# An antibody Fv against bis(5'-nucleosyl)-tetraphosphatase [asymmetrical]

The target was bis(5'-nucleosyl)-tetraphosphatase [asymmetrical]: MAVRACGLIVFRLLANCVPPKDNIEYLLLQTSYGKHHWTPPKGHVDPGEDDLTTALRETQEEAGLTAEHLRVIDGFVQQLRYEVQGKPKEVLYWLAELRDPETELTLSDEHQDYRWARLEDACSLAQYKDMQDTLRAAHQYLETWKHKQ

The starting Fv, with its heavy chain (HC) and light chain (LC) each numbered sequentially, was: VH: EVQLQESGPSLVKPSQTLSLTCSVTGDSISSGLWSWIRKFPGNKLEYMGYINSRGGTHYHPSLKSRISITRDTSKNQYYLQLNSVTTEDTATYYCARLSKGYWGQGTSVTVSS VL: DIVLTQSPATLSVTPGDSVSLSCRASQSILKFLHWYQQKSHESPRLLIKYASTLESGIPSRFSGSGSGTDFTLSINSVETEDFGMYFCQQAFSATYTFGGGTKLEIK

Predicted structure:
Amino acid sequence: MAVRACGLIVFRLLANCVPPKDNIEYLLLQTSYGKHHWTPPKGHVDPGEDDLTTALRETQEEAGLTAEHLRVIDGFVQQLRYEVQGKPKEVLYWLAELRDPETELTLSDEHQDYRWARLEDACSLAQYKDMQDTLRAAHQYLETWKHKQ
Amino acid sequence: EVQLQESGPSLVKPSQTLSLTCSVTGDSISSGLWSWIRKFPGNKLEYMGYINSRGGTHYHPSLKSRISITRDTSKNQYYLQLNSVTTEDTATYYCARLSKGYWGQGTSVTVSS
Amino acid sequence: DIVLTQSPATLSVTPGDSVSLSCRASQSILKFLHWYQQKSHESPRLLIKYASTLESGIPSRFSGSGSGTDFTLSINSVETEDFGMYFCQQAFSATYTFGGGTKLEIK
Repeated sequence: MAVRACGLIVFRLLANCVPPKDNIEYLLLQTSYGKHHWTPPKGHVDPGEDDLTTALRETQEEAGLTAEHLRVIDGFVQQLRYEVQGKPKEVLYWLAELRDPETELTLSDEHQDYRWARLEDACSLAQYKDMQDTLRAAHQYLETWKHKQ
Repeated sequence: EVQLQESGPSLVKPSQTLSLTCSVTGDSISSGLWSWIRKFPGNKLEYMGYINSRGGTHYHPSLKSRISITRDTSKNQYYLQLNSVTTEDTATYYCARLSKGYWGQGTSVTVSS
Repeated sequence: DIVLTQSPATLSVTPGDSVSLSCRASQSILKFLHWYQQKSHESPRLLIKYASTLESGIPSRFSGSGSGTDFTLSINSVETEDFGMYFCQQAFSATYTFGGGTKLEIK
């Protein structure tokens, strides 16, 4: 059976956005184990837990960002499916704004570093095509979302 | 095994500064959130604030003008300093890593002239 | 501040009874509520995290439910070791707050 995880693509809006331009930064965390991959906050679904609660809980545990710090963006959920050592894995990503872009993060033992990165740098850090595609989908969604604000 | 232990004076005079130390073994204070909580007479718990993995702090707004939480990562210790205490600061003080359920045993502090 | 109101303040029961303790938040905190037990002269002990997730090492007679503003801690068949204080705590905001507590005492 697929290992199920849920994560949160956390973004912040930099000041000086008139008119719309490349003012969006994405949060990536570097694992302290294995090959030290860079991904948004994510983790396994606990028994009886819904997916969005999982995404928010893991973001709080891994990055120190409480649900109050965040604004979940309606209408965006992206599914990634791939294999790790022959076992199927599934990750669902929601999208959320960090309300105060200067909020400091607090990493758990599972992560050794973090970065706020603009889209192309975030994709470079993430390395894997499916994660890069997910970040680009989020970015495209946010460009539309910003105009509806 | 992770252990947290509070140390410091048990009696402090009004208007003085309360200074407490949390000594941590079995885990590193360089990761996670490290908190101070106090329990008043009558069993009311108050979250005082935390210090994070980068030395950043968050304080309860009611204490912000007189609280300081600091750390020394080389000693694996973090500290509470509470200025200008009054008898209303009499409490049992705990250090804690809340996300992992780790608490110190608590230290009783009385503020009295 | 997010105010957590616990009720009842005191609950007197006989071992073997099943009980429910209430925690109500002044605003929605989603499922970001934790439950603690504190016995006399001991430190608080985490029982339930995120409203319903049982902490490792905690007996299965404890369970939690709720979301939004109304939360319940249930103890199925109270044992003598369960008497003491119970506190809820919200983690929705970085300014964490605790409820006033419920004392579970022997009848």

All structures and binding effects described here were predicted by a model, and experiments might tell a different story.

## CDR-H1 and CDR-L3

The first variant, HC Ile29Val, was predicted to be helpful. Neither isoleucine nor the smaller valine kept a lasting contact with the target from this CDR-H1 position, so the contacts did not explain the gain. The variant became the best design so far.

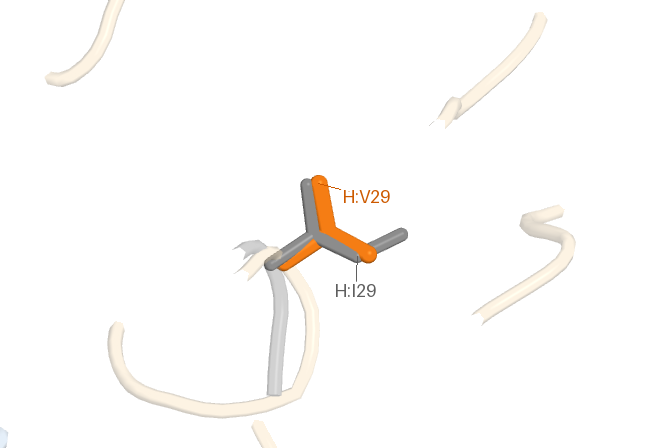
HC Ile29Val, with the old side chain in gray and the new one in orange; target residues, blue in the close-ups, are too distant to appear here. Here and below, any dashes link polar atoms that lie close in one sampled model; some don't hold up in repeat predictions, and the text doesn't count them.

LC Ala94Ser left predicted affinity about where it was. In CDR-L3, alanine only grazed target Thr66, Glu68 and His69, and serine did the same. The added hydroxyl apparently found no useful partner, and alanine stayed.

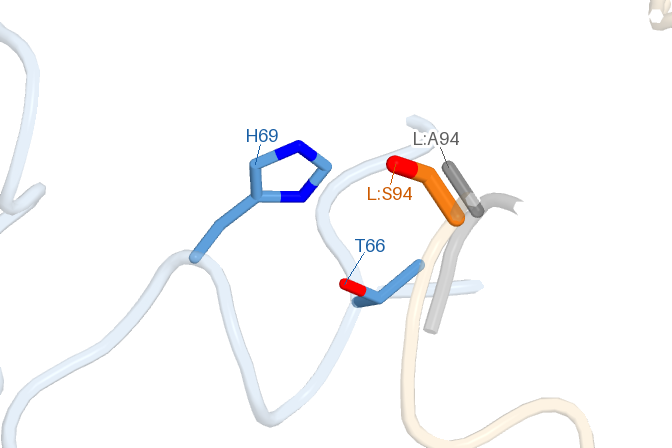
LC Ala94Ser beside target Thr66 and His69.

HC Leu33Val, in CDR-H1, was predicted to be harmless, though it brought no gain. Both side chains rested against target Thr106, suggesting that either aliphatic residue could cover this threonine. Leucine was retained.

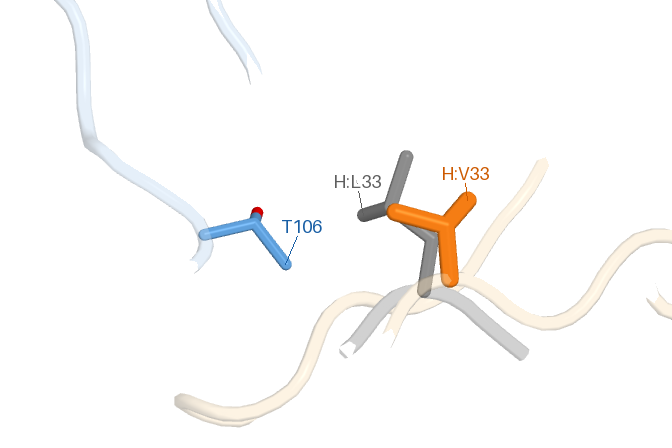
HC Leu33Val with target Thr106.

## CDR-L1 and CDR-L2

When LC Glu55Leu was paired with LC Ala94Ser, predicted affinity fell. LC position 55, in CDR-L2, had no persistent target contact before or after, while LC Ser94 brushed target Thr66 and Glu68 but no longer His69. Because the serine alone had been harmless, suspicion fell on the leucine or the combination, although the contacts offered no clear mechanism. Neither mutation was kept.

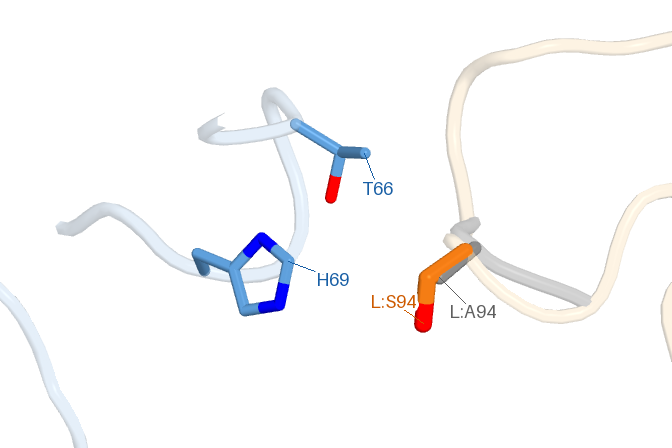
LC Ala94Ser near target Thr66 and His69.

The CDR-L1 pair LC Lys31Thr and LC Phe32Ile was predicted to be very harmful. The lysine had lightly touched target Gly48, Asp50 and Thr53, and the phenylalanine had lain against target Leu56 and Ala67. The variant could not be placed reliably on the target, so its new contacts were unknown. Losing a flat ring on a hydrophobic patch was a plausible cause, but so was losing a positive charge near an aspartate. The pair was discarded.

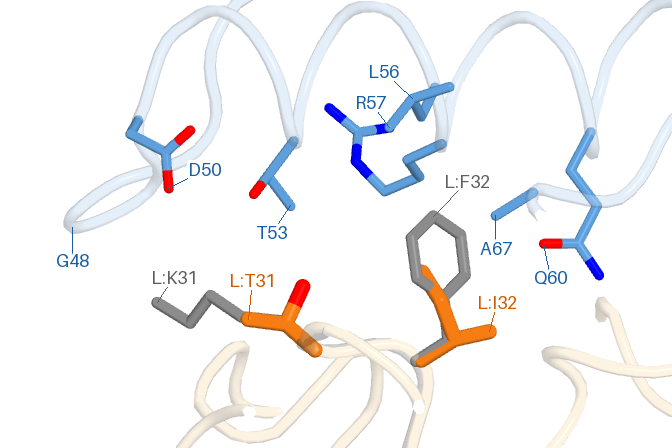
LC Lys31Thr and LC Phe32Ile overlaid on the earlier design's pose, with target residues including Asp50, Thr53, Leu56 and Ala67.

With LC Tyr50Gln, predicted affinity fell sharply. The CDR-L2 tyrosine had packed against target Arg57, and the glutamine variant had no trustworthy binding geometry. An aromatic ring offers arginine a broad face, with the possibility of a cation–π interaction, which a flexible amide probably could not replace. Tyrosine stayed.

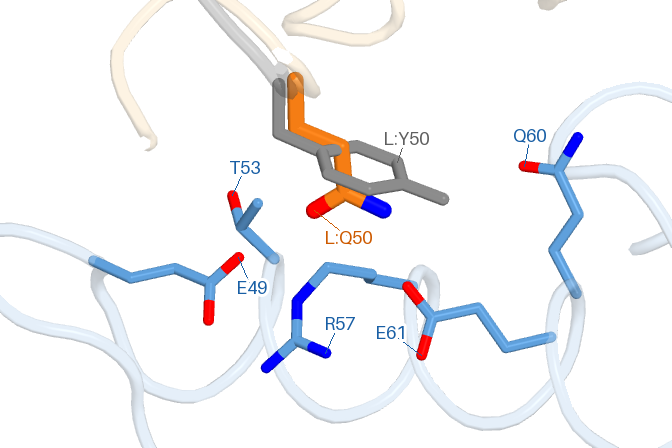
LC Tyr50Gln superimposed on the earlier design's pose, with target Glu49, Thr53, Arg57, Gln60 and Glu61.

LC Phe32Trp was predicted to be strongly harmful and was dropped. Where phenylalanine had fitted against target Leu56 and Ala67, tryptophan left the arrangement of the complex uncertain. Aromatic character alone was evidently insufficient, and the larger indole may have been too bulky for this helical surface.

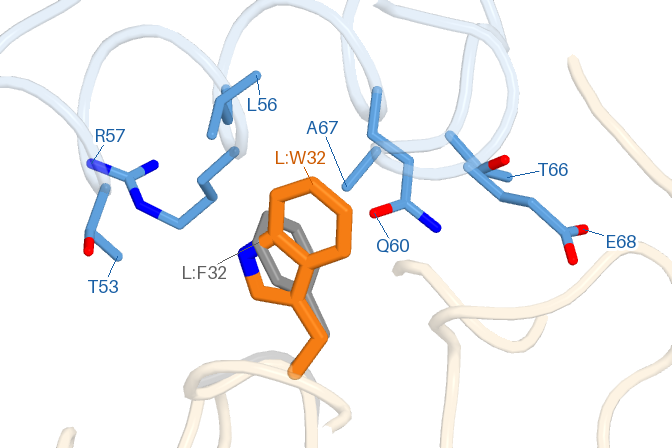
LC Phe32Trp laid onto the earlier design's pose, among target residues including Leu56, Arg57, Gln60 and Ala67.

## The target loop around Thr106

Predicted affinity rose with the combination of HC Gly32Asn and HC Ser53Asn. Both original residues had only skimmed target Thr106 and Leu107. HC Asn32 remained a light contact, now reaching target Ser108 too, whereas HC Asn53 in CDR-H2 packed against Thr106 and hydrogen-bonded to the backbone of Leu107.

Loops often leave backbone groups free for a partner, and asparagine's extra reach over serine may have let it find one. The contacts pointed toward position 53, but this variant did not separate the two mutations. Both entered the best design so far, joining HC Val29.

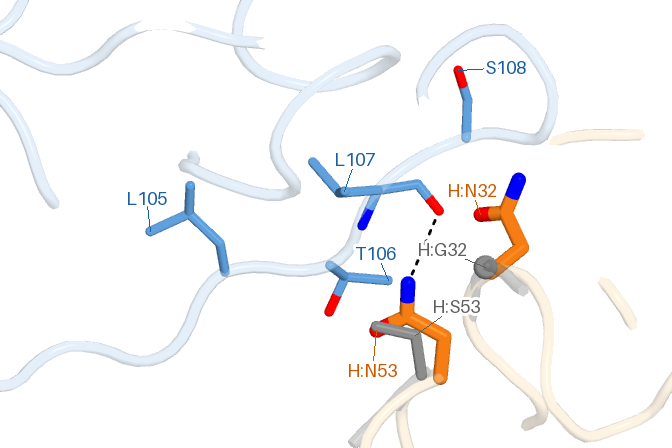
HC Gly32Asn and HC Ser53Asn alongside target Leu105, Thr106, Leu107 and Ser108.

## The light-chain patch at target Ala67, and CDR-H2

LC Leu30Gly together with LC Phe92Ile was predicted to be very harmful. The leucine had made only glancing contact with target Leu56 and Ala67. The phenylalanine had packed against target Ala67 and Glu68, while its backbone hydrogen-bonded to Thr66 and to the backbone of Glu68. No dependable complex emerged for the variant, and it was set aside. A β-branched isoleucine might have disturbed the backbone pairing, or glycine might have loosened CDR-L1.

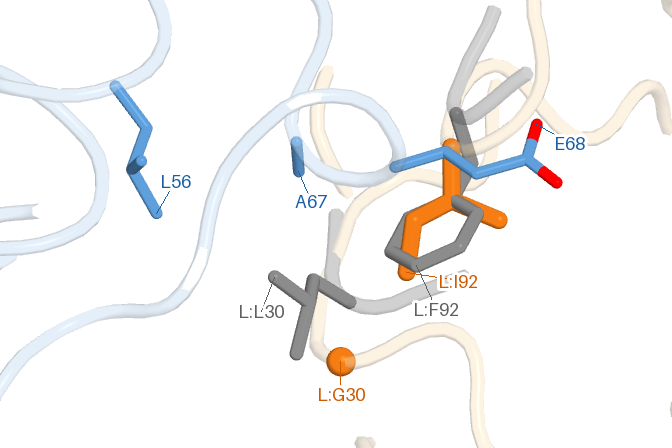
LC Leu30Gly and LC Phe92Ile with target Leu56, Ala67 and Glu68.

Combining HC Asn52Lys with HC Arg97His made predicted affinity fall. Lysine preserved the asparagine's packing against target Thr106 but lost the hydrogen bond to it. In CDR-H3, histidine gave up the arginine's faint contact with target Asp109. Farther away, LC Phe32 stopped packing against target Gln60, and LC Tyr50 lost a hydrogen bond to target Glu61 that was present in the best design so far. Either mutation could have contributed, and neither was carried forward.

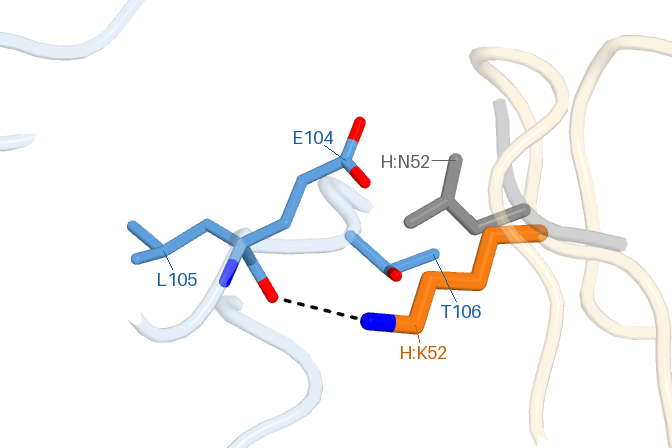
HC Asn52Lys next to target Glu104, Leu105 and Thr106.

HC Asn32Gly with LC Phe92Tyr was predicted to be harmless, with no appreciable change. The restored glycine just grazed target Thr106, giving up light contacts with Leu107 and Ser108. Tyrosine reproduced the phenylalanine's packing and backbone hydrogen bonds along target Thr66, Ala67 and Glu68, so there seemed to be room for a hydroxyl on this ring. Unless the two effects cancelled, HC Asn32 mattered little at this stage. The best design so far kept HC Asn32 and LC Phe92.

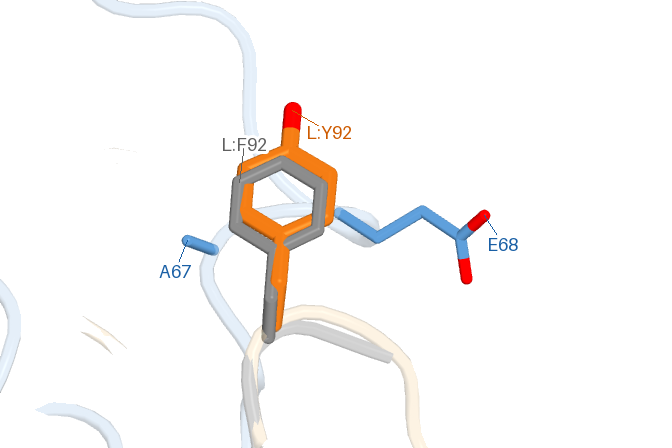
LC Phe92Tyr with target Ala67 and Glu68.

For LC Leu30Ile plus LC Phe32Leu, predicted affinity fell steeply. Isoleucine settled against target Leu56 more closely than its predecessor had. LC Leu32, however, merely brushed target Ala67, where the phenylalanine in the best design so far spanned Leu56, Arg57, Gln60 and Ala67. LC Lys31 also lost its packing against target Thr53, and LC Tyr50 its bond to target Glu61.

New hydrogen bonds appeared between the backbones of LC Phe92 and target Ala67, and between LC Tyr96 and target Gln60, but they evidently did not compensate. The variant was rejected. Loss of the phenyl ring seemed the likeliest cause, though the accompanying mutation could not be cleared.

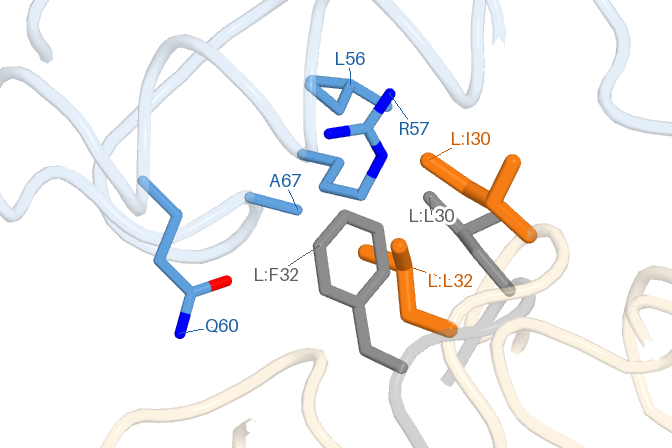
LC Leu30Ile and LC Phe32Leu facing target Leu56, Arg57, Gln60 and Ala67.

## CDR-H2 along the target loop

HC Asn52Lys on its own was predicted to be harmful. Lysine again lay against target Thr106 without the asparagine's hydrogen bond, and the bond from LC Tyr50 to target Glu61 again disappeared. This mutation therefore needed no change at HC position 97 to cause a loss. A short amide probably met the threonine at a distance that a long, flexible amine could not match, and asparagine was retained.

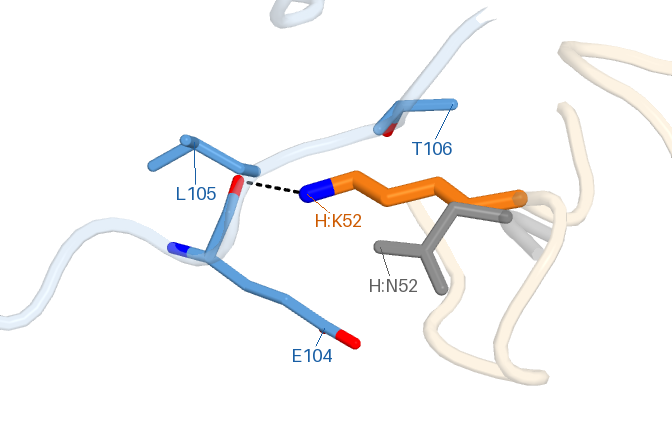
HC Asn52Lys with target Glu104, Leu105 and Thr106.

With HC Asn53Arg, predicted affinity fell a long way. The asparagine's packing against target Thr106 and its bond to the Leu107 backbone gave way to glancing contacts with Thr106, Leu107, Ser108 and His111. LC Tyr50 also lost its bond to target Glu61. Arginine was probably too long to engage a backbone so close by, and it was not kept.

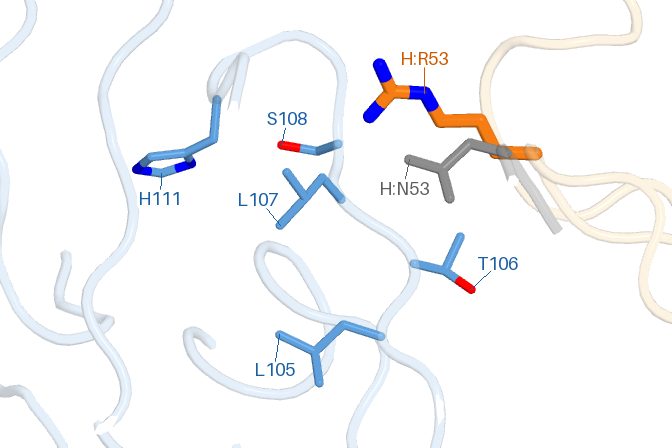
HC Asn53Arg among target Leu105, Thr106, Leu107, Ser108 and His111.

HC Asn53Asp with HC Arg54Ser was predicted to be helpful. Aspartate, close to asparagine in size, kept the packing against target Thr106 and the bond to the Leu107 backbone, and added packing against Leu107. Its carboxylate would be a natural acceptor for a backbone NH. At HC position 54, the arginine's contact with target Tyr114 was exchanged for a serine hydrogen bond to target Glu104.

CDR-H1 also engaged more closely. HC Ser31 packed against target Asp109, while HC Asn32 packed against target Ser108 and formed a backbone-to-backbone hydrogen bond with Leu107. Across the interface, LC Lys31 lost its packing against target Thr53. The compact pair may have let the heavy chain sit more snugly along the loop, although neither mutation could be credited alone. Both were kept.

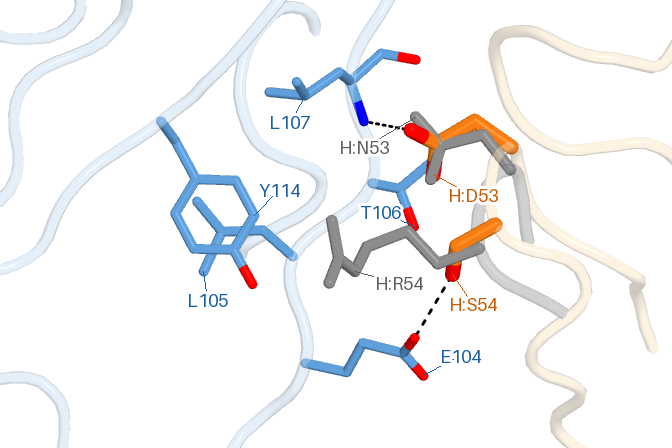
HC Asn53Asp and HC Arg54Ser with target Glu104, Leu105, Thr106, Leu107 and Tyr114.

## The whole interface

The best design overall carried HC Ile29Val, Gly32Asn, Ser53Asp and Arg54Ser, with the light chain unchanged. Its predicted affinity was far above that of the starting Fv, and its interface was modelled with confidence.

Its sequence was: VH: EVQLQESGPSLVKPSQTLSLTCSVTGDSVSSNLWSWIRKFPGNKLEYMGYINDSGGTHYHPSLKSRISITRDTSKNQYYLQLNSVTTEDTATYYCARLSKGYWGQGTSVTVSS VL: DIVLTQSPATLSVTPGDSVSLSCRASQSILKFLHWYQQKSHESPRLLIKYASTLESGIPSRFSGSGSGTDFTLSINSVETEDFGMYFCQQAFSATYTFGGGTKLEIK

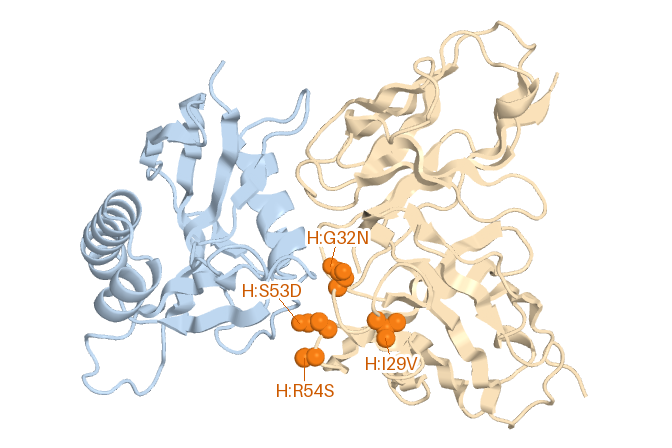
The whole final complex, with the target in pale blue, the binder in pale orange and the side chains that differ from the start as orange spheres.

Against the target's helical surface, the predictions favored keeping the light chain's aromatic residues. LC Phe32 covered target Leu56, Arg57, Gln60 and Ala67, and LC Tyr50 engaged target Arg57 and Glu61. LC position 92 appeared to accept phenylalanine or tyrosine, with its backbone bonded to target Thr66 and Glu68. Tryptophan at LC position 32 and glutamine at LC position 50 were strongly disfavored. So were variants with aliphatic residues at LC positions 32 or 92, although each carried a second mutation.

Along the target loop from Glu104 to Asp109, the predictions favored short side chains able to hydrogen-bond: HC Asn52 for target Thr106, aspartate or asparagine at HC position 53 for the Leu107 backbone and, alongside the aspartate, HC Ser54 for Glu104. Leucine or valine served at HC position 33, and valine was preferred to isoleucine at HC position 29 without any lasting contact. The residues to avoid on this side were long and positively charged, namely lysine at HC position 52 and arginine at HC position 53.